# Reading the interface of a minibinder for a DUF3558 protein

The starting design is a 68-residue minibinder with two helices lying across the strands and neighboring loops of a DUF3558 domain-containing protein from Cryptosporangium.

Target: MTARTVRVLLAATAATGLFALTACGSIDVSTDDAAPSPRPTTSAASASPTVEPTTDTAADSGEVPNPCELLTPADVNALTSREITQVDRGDADSGPTRTCQWQLEEGVLAVFLSPTSADDFAVRDPDAIDVDGVGDEAYTSAGHLFVRSGDLLVDVYATGAGDEAGDQTVATATAEKIISQL

Starting design: GSRFRDSFLSIFRSFFEMFSKFLKKLLKILKNSDDDEKVRKRFYAFRHFWDRYSRILEHLFERFLRDR

Predicted starting complex, target first:
Amino acid sequence: MTARTVRVLLAATAATGLFALTACGSIDVSTDDAAPSPRPTTSAASASPTVEPTTDTAADSGEVPNPCELLTPADVNALTSREITQVDRGDADSGPTRTCQWQLEEGVLAVFLSPTSADDFAVRDPDAIDVDGVGDEAYTSAGHLFVRSGDLLVDVYATGAGDEAGDQTVATATAEKIISQL
Amino acid sequence: GSRFRDSFLSIFRSFFEMFSKFLKKLLKILKNSDDDEKVRKRFYAFRHFWDRYSRILEHLFERFLRDR
């Protein structure tokens, strides 16, 4: 059994677990008890929520900047005090999150930008630690600094400073720099 | 090893760690709580977090395999 096989199984397991929970379908049945009559006399579909699909669509597609374009190589050098050895860009066309990753002579600086809301940002993993004074609200978890500025989530993952405090300093300065350019 | 490779692995490890913590919290709530809204909210948060990053993580993994 090769490391390739183990990694594929781990990734597939995580994805399968999420779909299995959704496929359990516990969501689609229990809500009908509040309306016990299966009378389609009323076109409940016509009362379809005049929901603003624009909220989900327009803000997501047009508003997330590319972090590779927000930070120049000189900015990254100043933020990290390290030289860049490679720049890797995420594929912006494949989802709501845009990313840029700067490989450094020591460690990495990775920035992920995506849409958010205050309600979405309030739900955090259990080990999240609040950070004051950065953006509208911020927290750290698992080496990531997550910052909300309006409807933008700024996720910074920084390594290579030699200790967690140094990495946190780089991440904070990076998030502040990005927010200043919005 | 390659510093390049180690940096990609570090990113994957950080996200895997977060996903694992979300799942542990969700399972704990499922076992210990009668509050269906709390369970539903945590499941929604996990799904939304996963959807936000899954395509990027897939892309990074494909690059890792290509660049080995």

All structures here are computed, and every verdict on binding comes from prediction rather than measurement. Below, residues numbered up to 68 are the binder's, and higher numbers are the target's.

Helix 1 runs from the target's Glu105 past Tyr157 and His144 to Pro126. Helix 2 crosses from Asp120 over Phe112 toward Asp88. Each candidate is built on and compared with the baseline, the best design so far.

## Ser14Asn and Leu60Ala

Ser14 in helix 1 hydrogen-bonds to His144 and rests against Tyr157, while Leu60 in helix 2 contacts Gln101. The pair is predicted to weaken binding sharply. No reliable complex emerges. Asparagine may crowd a site suited to serine, or alanine may leave a gap.

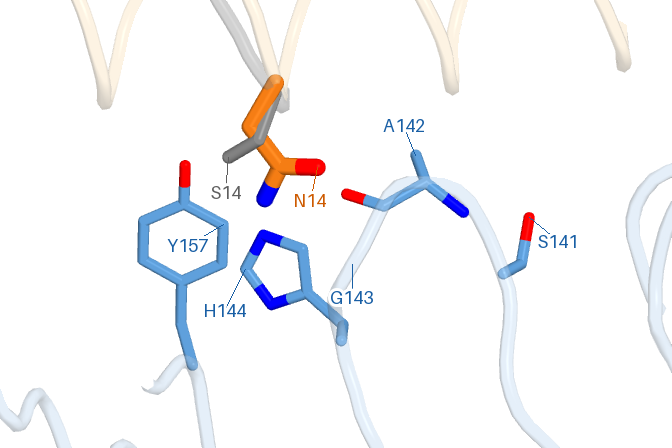
Ser14Asn near His144 and Tyr157, with the old side chain gray, the new one orange and target residues blue. Throughout, dashed lines are the polar contacts of just the one model drawn; the text goes by what most predictions agree on, which may be fewer bonds.

## Ile11Gln and Phe15Tyr

In helix 1, Ile11 sits against Gln101, Val108 and Tyr157, and Phe15 against Phe112 and His144. Predicted binding deteriorates after these replacements. The placement becomes uncertain, perhaps because both bring polar groups into a largely hydrophobic patch.

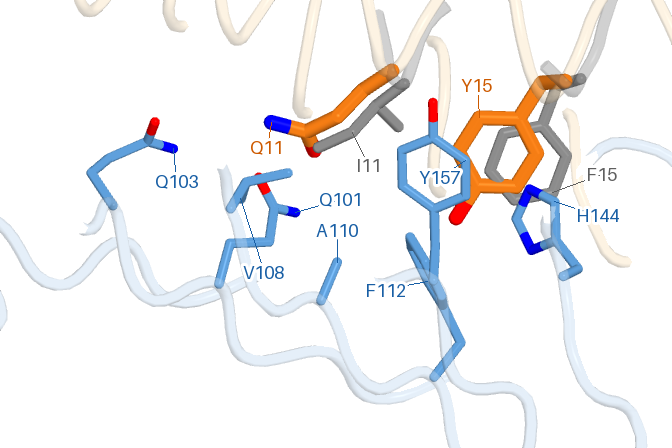
Ile11Gln and Phe15Tyr overlaid on the baseline pose near Val108, Phe112 and Tyr157.

## Ile11Gln, Tyr44Asp and Arg55Glu

Ile11Gln now comes with replacements in helix 2, where Tyr44 has no lasting target contact and Arg55 leans on Ser94. Relative to the baseline, this candidate greatly reduces predicted binding. The model cannot settle on an arrangement. Added negative charge plausibly suits this aspartate-rich surface poorly, though Ile11Gln could also be responsible.

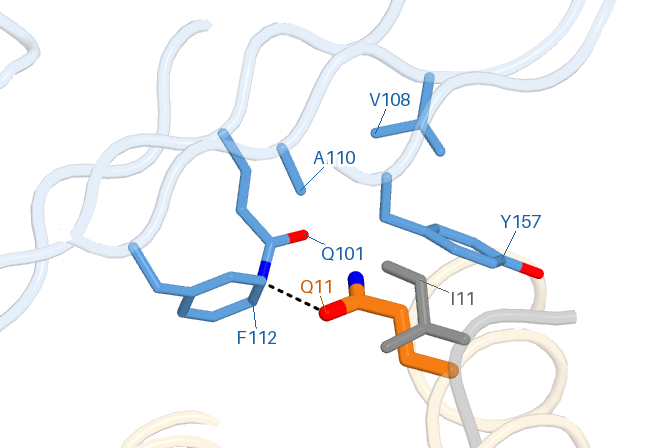
Ile11Gln beside Gln101, Val108 and Tyr157.

## Arg52Glu and Tyr53Phe

In helix 2, Arg52 contacts Ser114 and Leu153, and its backbone hydrogen-bonds to Thr97. Tyr53 lies against Phe112 and Phe146 and hydrogen-bonds to Asp155. The computed outcome is a strongly destabilized complex, with no dependable structure. Phenylalanine lacks the hydroxyl for Asp155, and glutamate reverses a charge near acidic residues, so either could be costly.

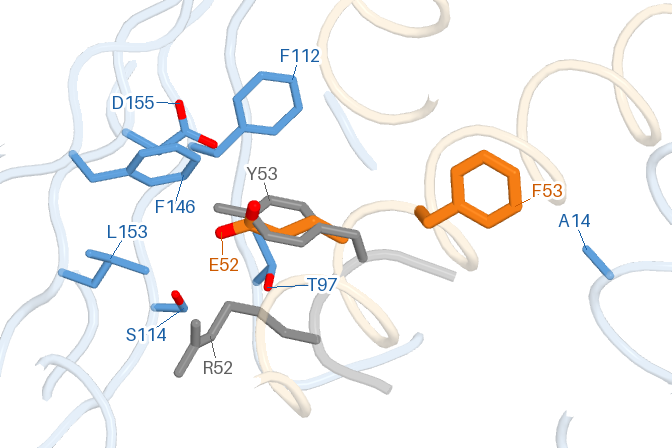
Arg52Glu and Tyr53Phe overlaid on the baseline pose near Thr97, Phe112 and Asp155.

## Arg55Ser and Phe64Glu

Arg55 touches the target's loop at Ser94, while Phe64, later in helix 2, has no regular target partner. These replacements decrease predicted affinity substantially. The binder's position is unresolved. Serine gives up arginine's reach and charge, and Glu64 might disturb the binder's own packing.

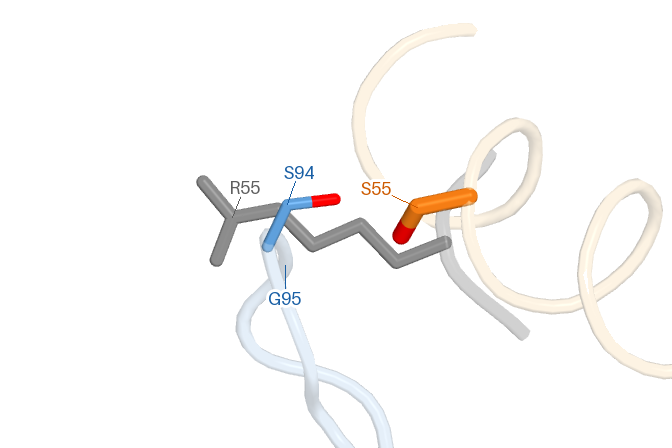
Arg55Ser beside Ser94 and Gly95.

## Ile11Gln and His59Gln

Ile11 contacts Val108 and Tyr157, whereas His59 in helix 2 only grazes Arg89, Gly90 and Asp91. The combination is expected to weaken binding greatly, and it yields no trustworthy complex. Every candidate carrying Gln11 has lost ground, which suggests a hydrophobic preference there without isolating it.

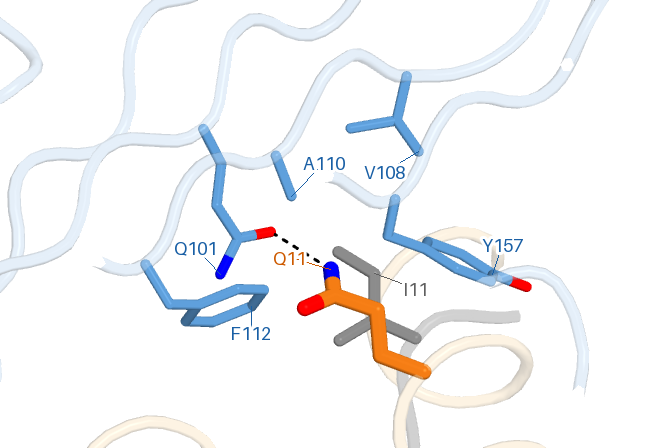
Ile11Gln among Gln101, Val108, Phe112 and Tyr157.

## Arg52Gln, Ile56Phe and Phe61Met

Along helix 2, Arg52 meets Thr97, Ser114 and Leu153, Ile56 fits against Thr97, Thr99 and Phe112, and Phe61 makes no steady target contact. Modelled binding deteriorates severely. There is no credible pose to inspect, but losing arginine's charge or forcing a ring into isoleucine's space could explain it.

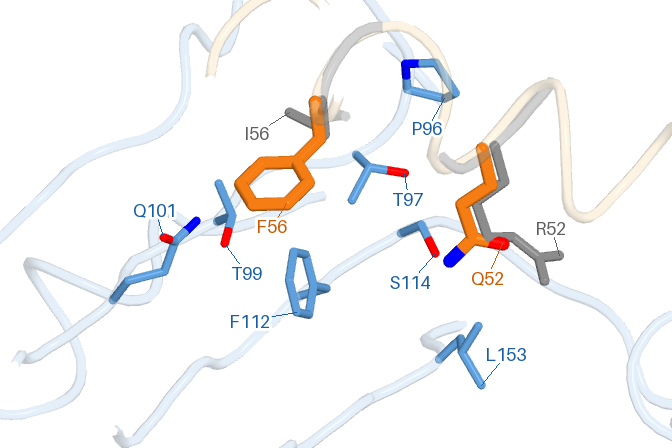
Arg52Gln and Ile56Phe overlaid on the baseline pose near Thr97, Thr99 and Phe112.

## Ala45Val, Arg52Ser and His59Gln

Ala45 in helix 2 brushes Val123, Arg52 lies against Ser114 and Leu153, and His59 skims the loop at Gly90. This candidate cuts predicted binding far below the baseline's. Docking is again uncertain. Arg52Ser is a reasonable suspect, since it removes the best-connected of these side chains.

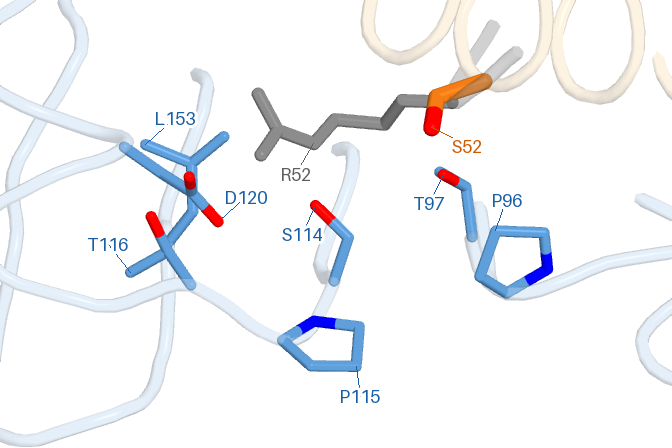
Arg52Ser overlaid on the baseline pose near Ser114, Asp120 and Leu153.

## Met18Ile and His59Gln

Met18 in helix 1 nestles against Ser141, Ala142, His144 and Phe146, while His59 hardly reaches its loop. Together, the replacements are predicted to stabilize the complex, and both enter the baseline.

The binder shifts. Ile18 keeps methionine's partners and adds Asp125. Gln59 contacts Asp91 and Ser94 and hydrogen-bonds to the Asp93 backbone, while Arg55 gains a salt bridge to Asp93. A flexible amide probably suits this exposed loop, although Gln59 also appeared in losing candidates and Ile18 may contribute.

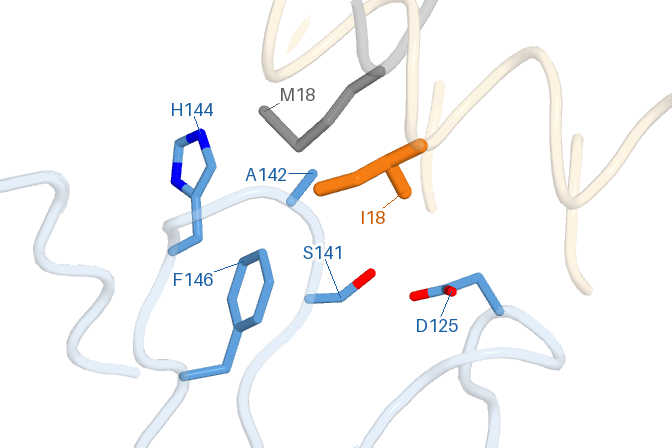
Met18Ile beside Asp125, Ala142, His144 and Phe146.

## Phe16Trp and Tyr53Phe

Phe16 in helix 1 has no persistent target contact, while Tyr53 touches Phe112 and hydrogen-bonds to Asp155. These changes decrease computed affinity by a wide margin. In the shifted pose, neither new residue engages the target steadily, and Arg52 loses its backbone bond to Thr97. The missing hydroxyl is the likelier cause, consistent with the earlier Phe53 candidate.

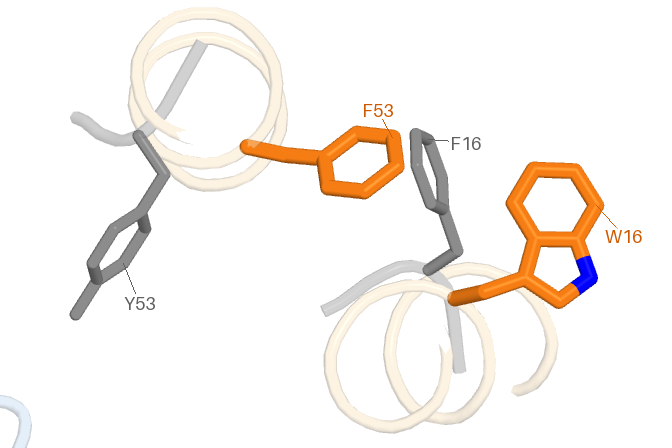
Tyr53Phe and Phe16Trp, with the old binder overlaid on the new pose and no target residue close enough to draw.

## Arg3Lys, Phe4Glu and Phe16Asp

In helix 1, Arg3 hydrogen-bonds to the Glu105 backbone, Phe4 now rests on Asp88 and Gln103, and Phe16 lacks a steady target partner. The trio greatly improves predicted binding, and all three are carried forward.

Lys3 keeps the backbone bond, Glu4 only skims Gln86 and Gln103, and Asp16 stays off the target. The pose shifts and Ile18 loses Ser141. These contacts do not explain the gain. Removing peripheral hydrophobic rings might favor one docking arrangement, but that is speculation.

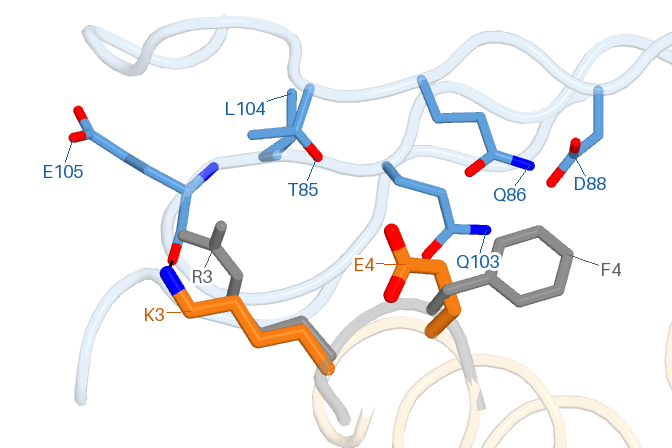
Arg3Lys and Phe4Glu near Gln86, Gln103 and Glu105.

## Glu17Ile and Gln59Met

Glu17 in helix 1 contacts Ala142, and Gln59 now hydrogen-bonds to the backbone at Asp91 and Asp93. Predicted binding deteriorates markedly. As the binder moves, Ile17 retains Ala142, but Met59 leaves the loop for Thr99. Methionine cannot reproduce the amide's hydrogen bonds, which probably accounts for some of the loss.

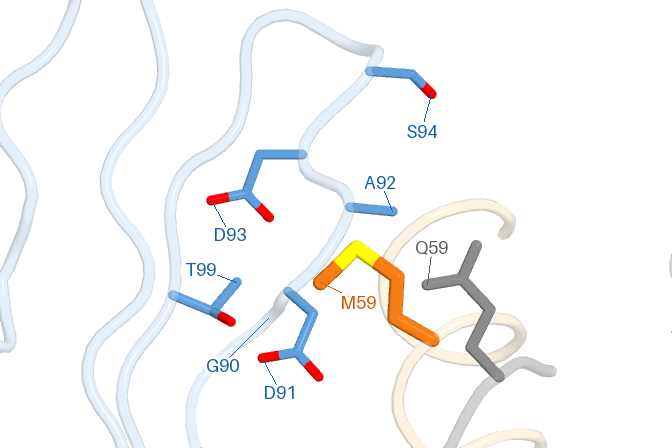
Gln59Met near Asp91, Asp93 and Thr99.

## Ser7Asn, Arg52Phe and Arg63Met

Ser7 in helix 1 hydrogen-bonds to Gln103. In this baseline, Arg52 hydrogen-bonds to Ser114 and the Pro115 backbone and forms a salt bridge with Asp120. Arg63, late in helix 2, engages Asp91 and the Arg89 backbone. The candidate greatly reduces expected binding.

Asn7 keeps Gln103 and adds a bond to the Gly107 backbone. Phe52 makes only packing contacts, including Phe112 and Leu153, and Met63 disengages. Extra packing apparently cannot make up for the lost salt bridges.

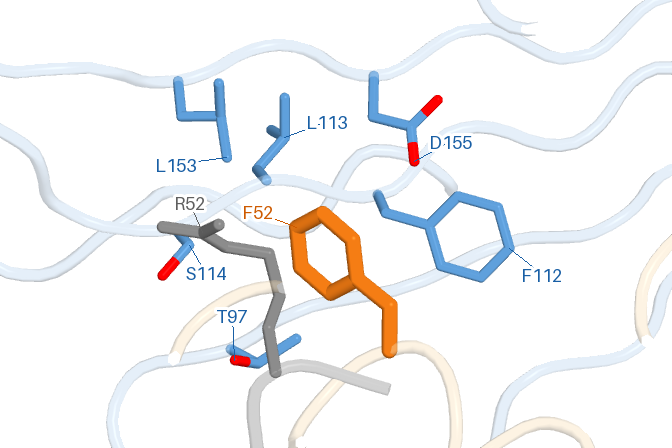
Arg52Phe near Phe112, Ser114 and Leu153, with the old binder overlaid on the new pose.

## Phe15Tyr and Arg55Glu

Phe15 lies against Phe112 and His144, and Arg55 forms a salt bridge with Asp93. The modelled result is a much less stable complex. Tyr15 keeps its neighbors and hydrogen-bonds to Asp155, while Glu55 bonds to Thr97. However, the pose moves, the Asp93 bridge disappears and His48 loses its bond to Asp120. Charge reversal beside the acidic loop likely outweighs the new bonds, though Tyr15 may also hurt.

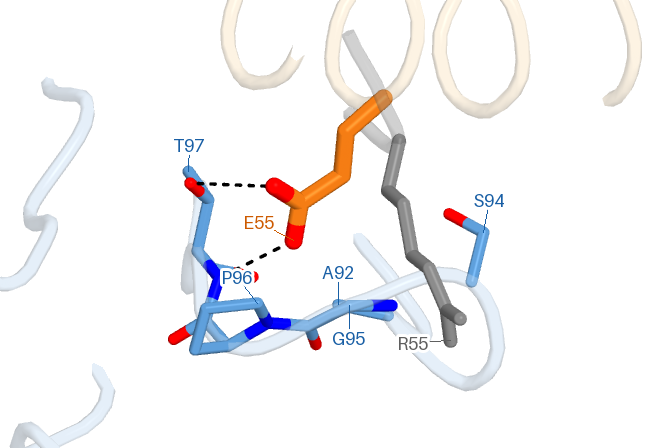
Arg55Glu near Ser94, Pro96 and Thr97, with the old binder overlaid on the new pose.

## Phe15His, His48Tyr and Arg55Gln

Phe15 contacts Phe112 and His144, His48 in helix 2 hydrogen-bonds to Asp120, and Arg55 pairs with Asp93. These replacements decrease predicted affinity steeply, leaving no convincing arrangement. Lower hydrophobicity at 15, extra bulk at 48 and lost charge at 55 could each contribute.

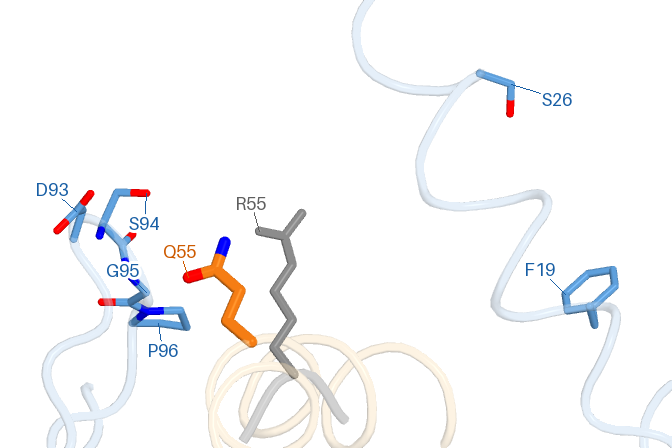
Arg55Gln beside Asp93, Ser94 and Gly95.

## Arg52Phe and Arg55Glu

Arg52 and Arg55 form salt bridges with Asp120 and Asp93, respectively. Replacing both is predicted to weaken binding heavily. No well-defined complex remains, plausibly because neither new side chain can pair with an aspartate.

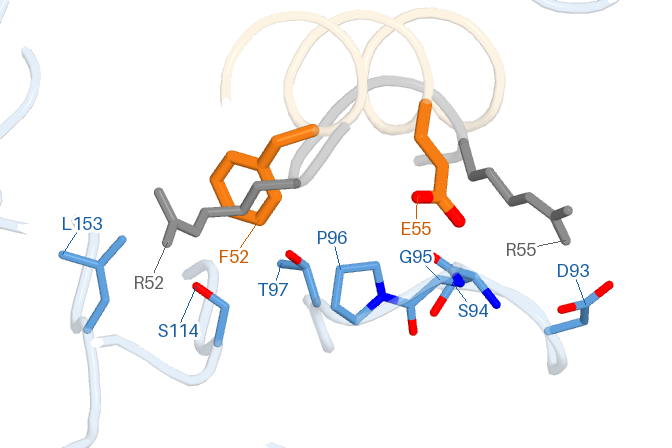
Arg52Phe and Arg55Glu overlaid on the baseline pose near Asp93, Ser114 and Leu153.

## The resulting design and what the target wants

The best design carries Arg3Lys, Phe4Glu, Phe16Asp, Met18Ile and His59Gln. Its interface is modelled confidently, and its predicted binding is far better than the starting design's.

Final design: GSKERDSFLSIFRSFDEIFSKFLKKLLKILKNSDDDEKVRKRFYAFRHFWDRYSRILEQLFERFLRDR

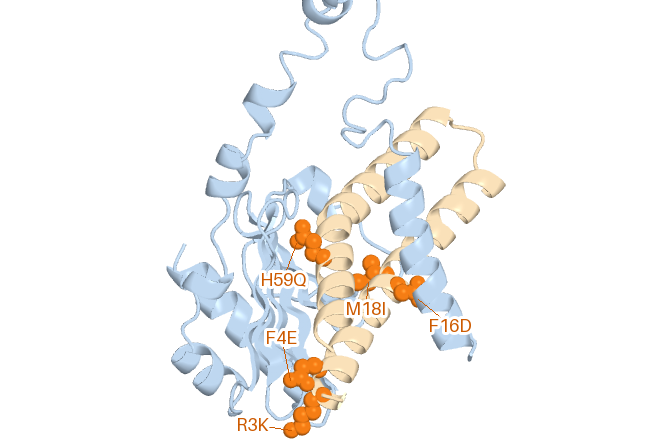
The final complex, with the target pale blue, the binder pale orange and the changed side chains as orange spheres.

Every candidate combines replacements, so individual preferences remain inferences. On helix 1, the predictions favor hydrophobic side chains at 11, 15 and 18, facing Tyr157, Phe112 and Phe146, with a small serine at 14 bonding to His144. Peripheral positions 4 and 16 accept acidic residues.

On helix 2, they favor arginines at 52, 55 and 63 for the target's Asp120, Asp93 and Asp91. They also favor a tyrosine hydroxyl at 53 for Asp155, an amide at 59 for the loop backbone, and keeping His48 and the aliphatic Ile56 and Leu60.

The changes to avoid, by these predictions, are neutralizing or reversing those arginines, making 11 or 15 more polar, and trading the hydrogen bonds at 53 or 59 for hydrophobic contact.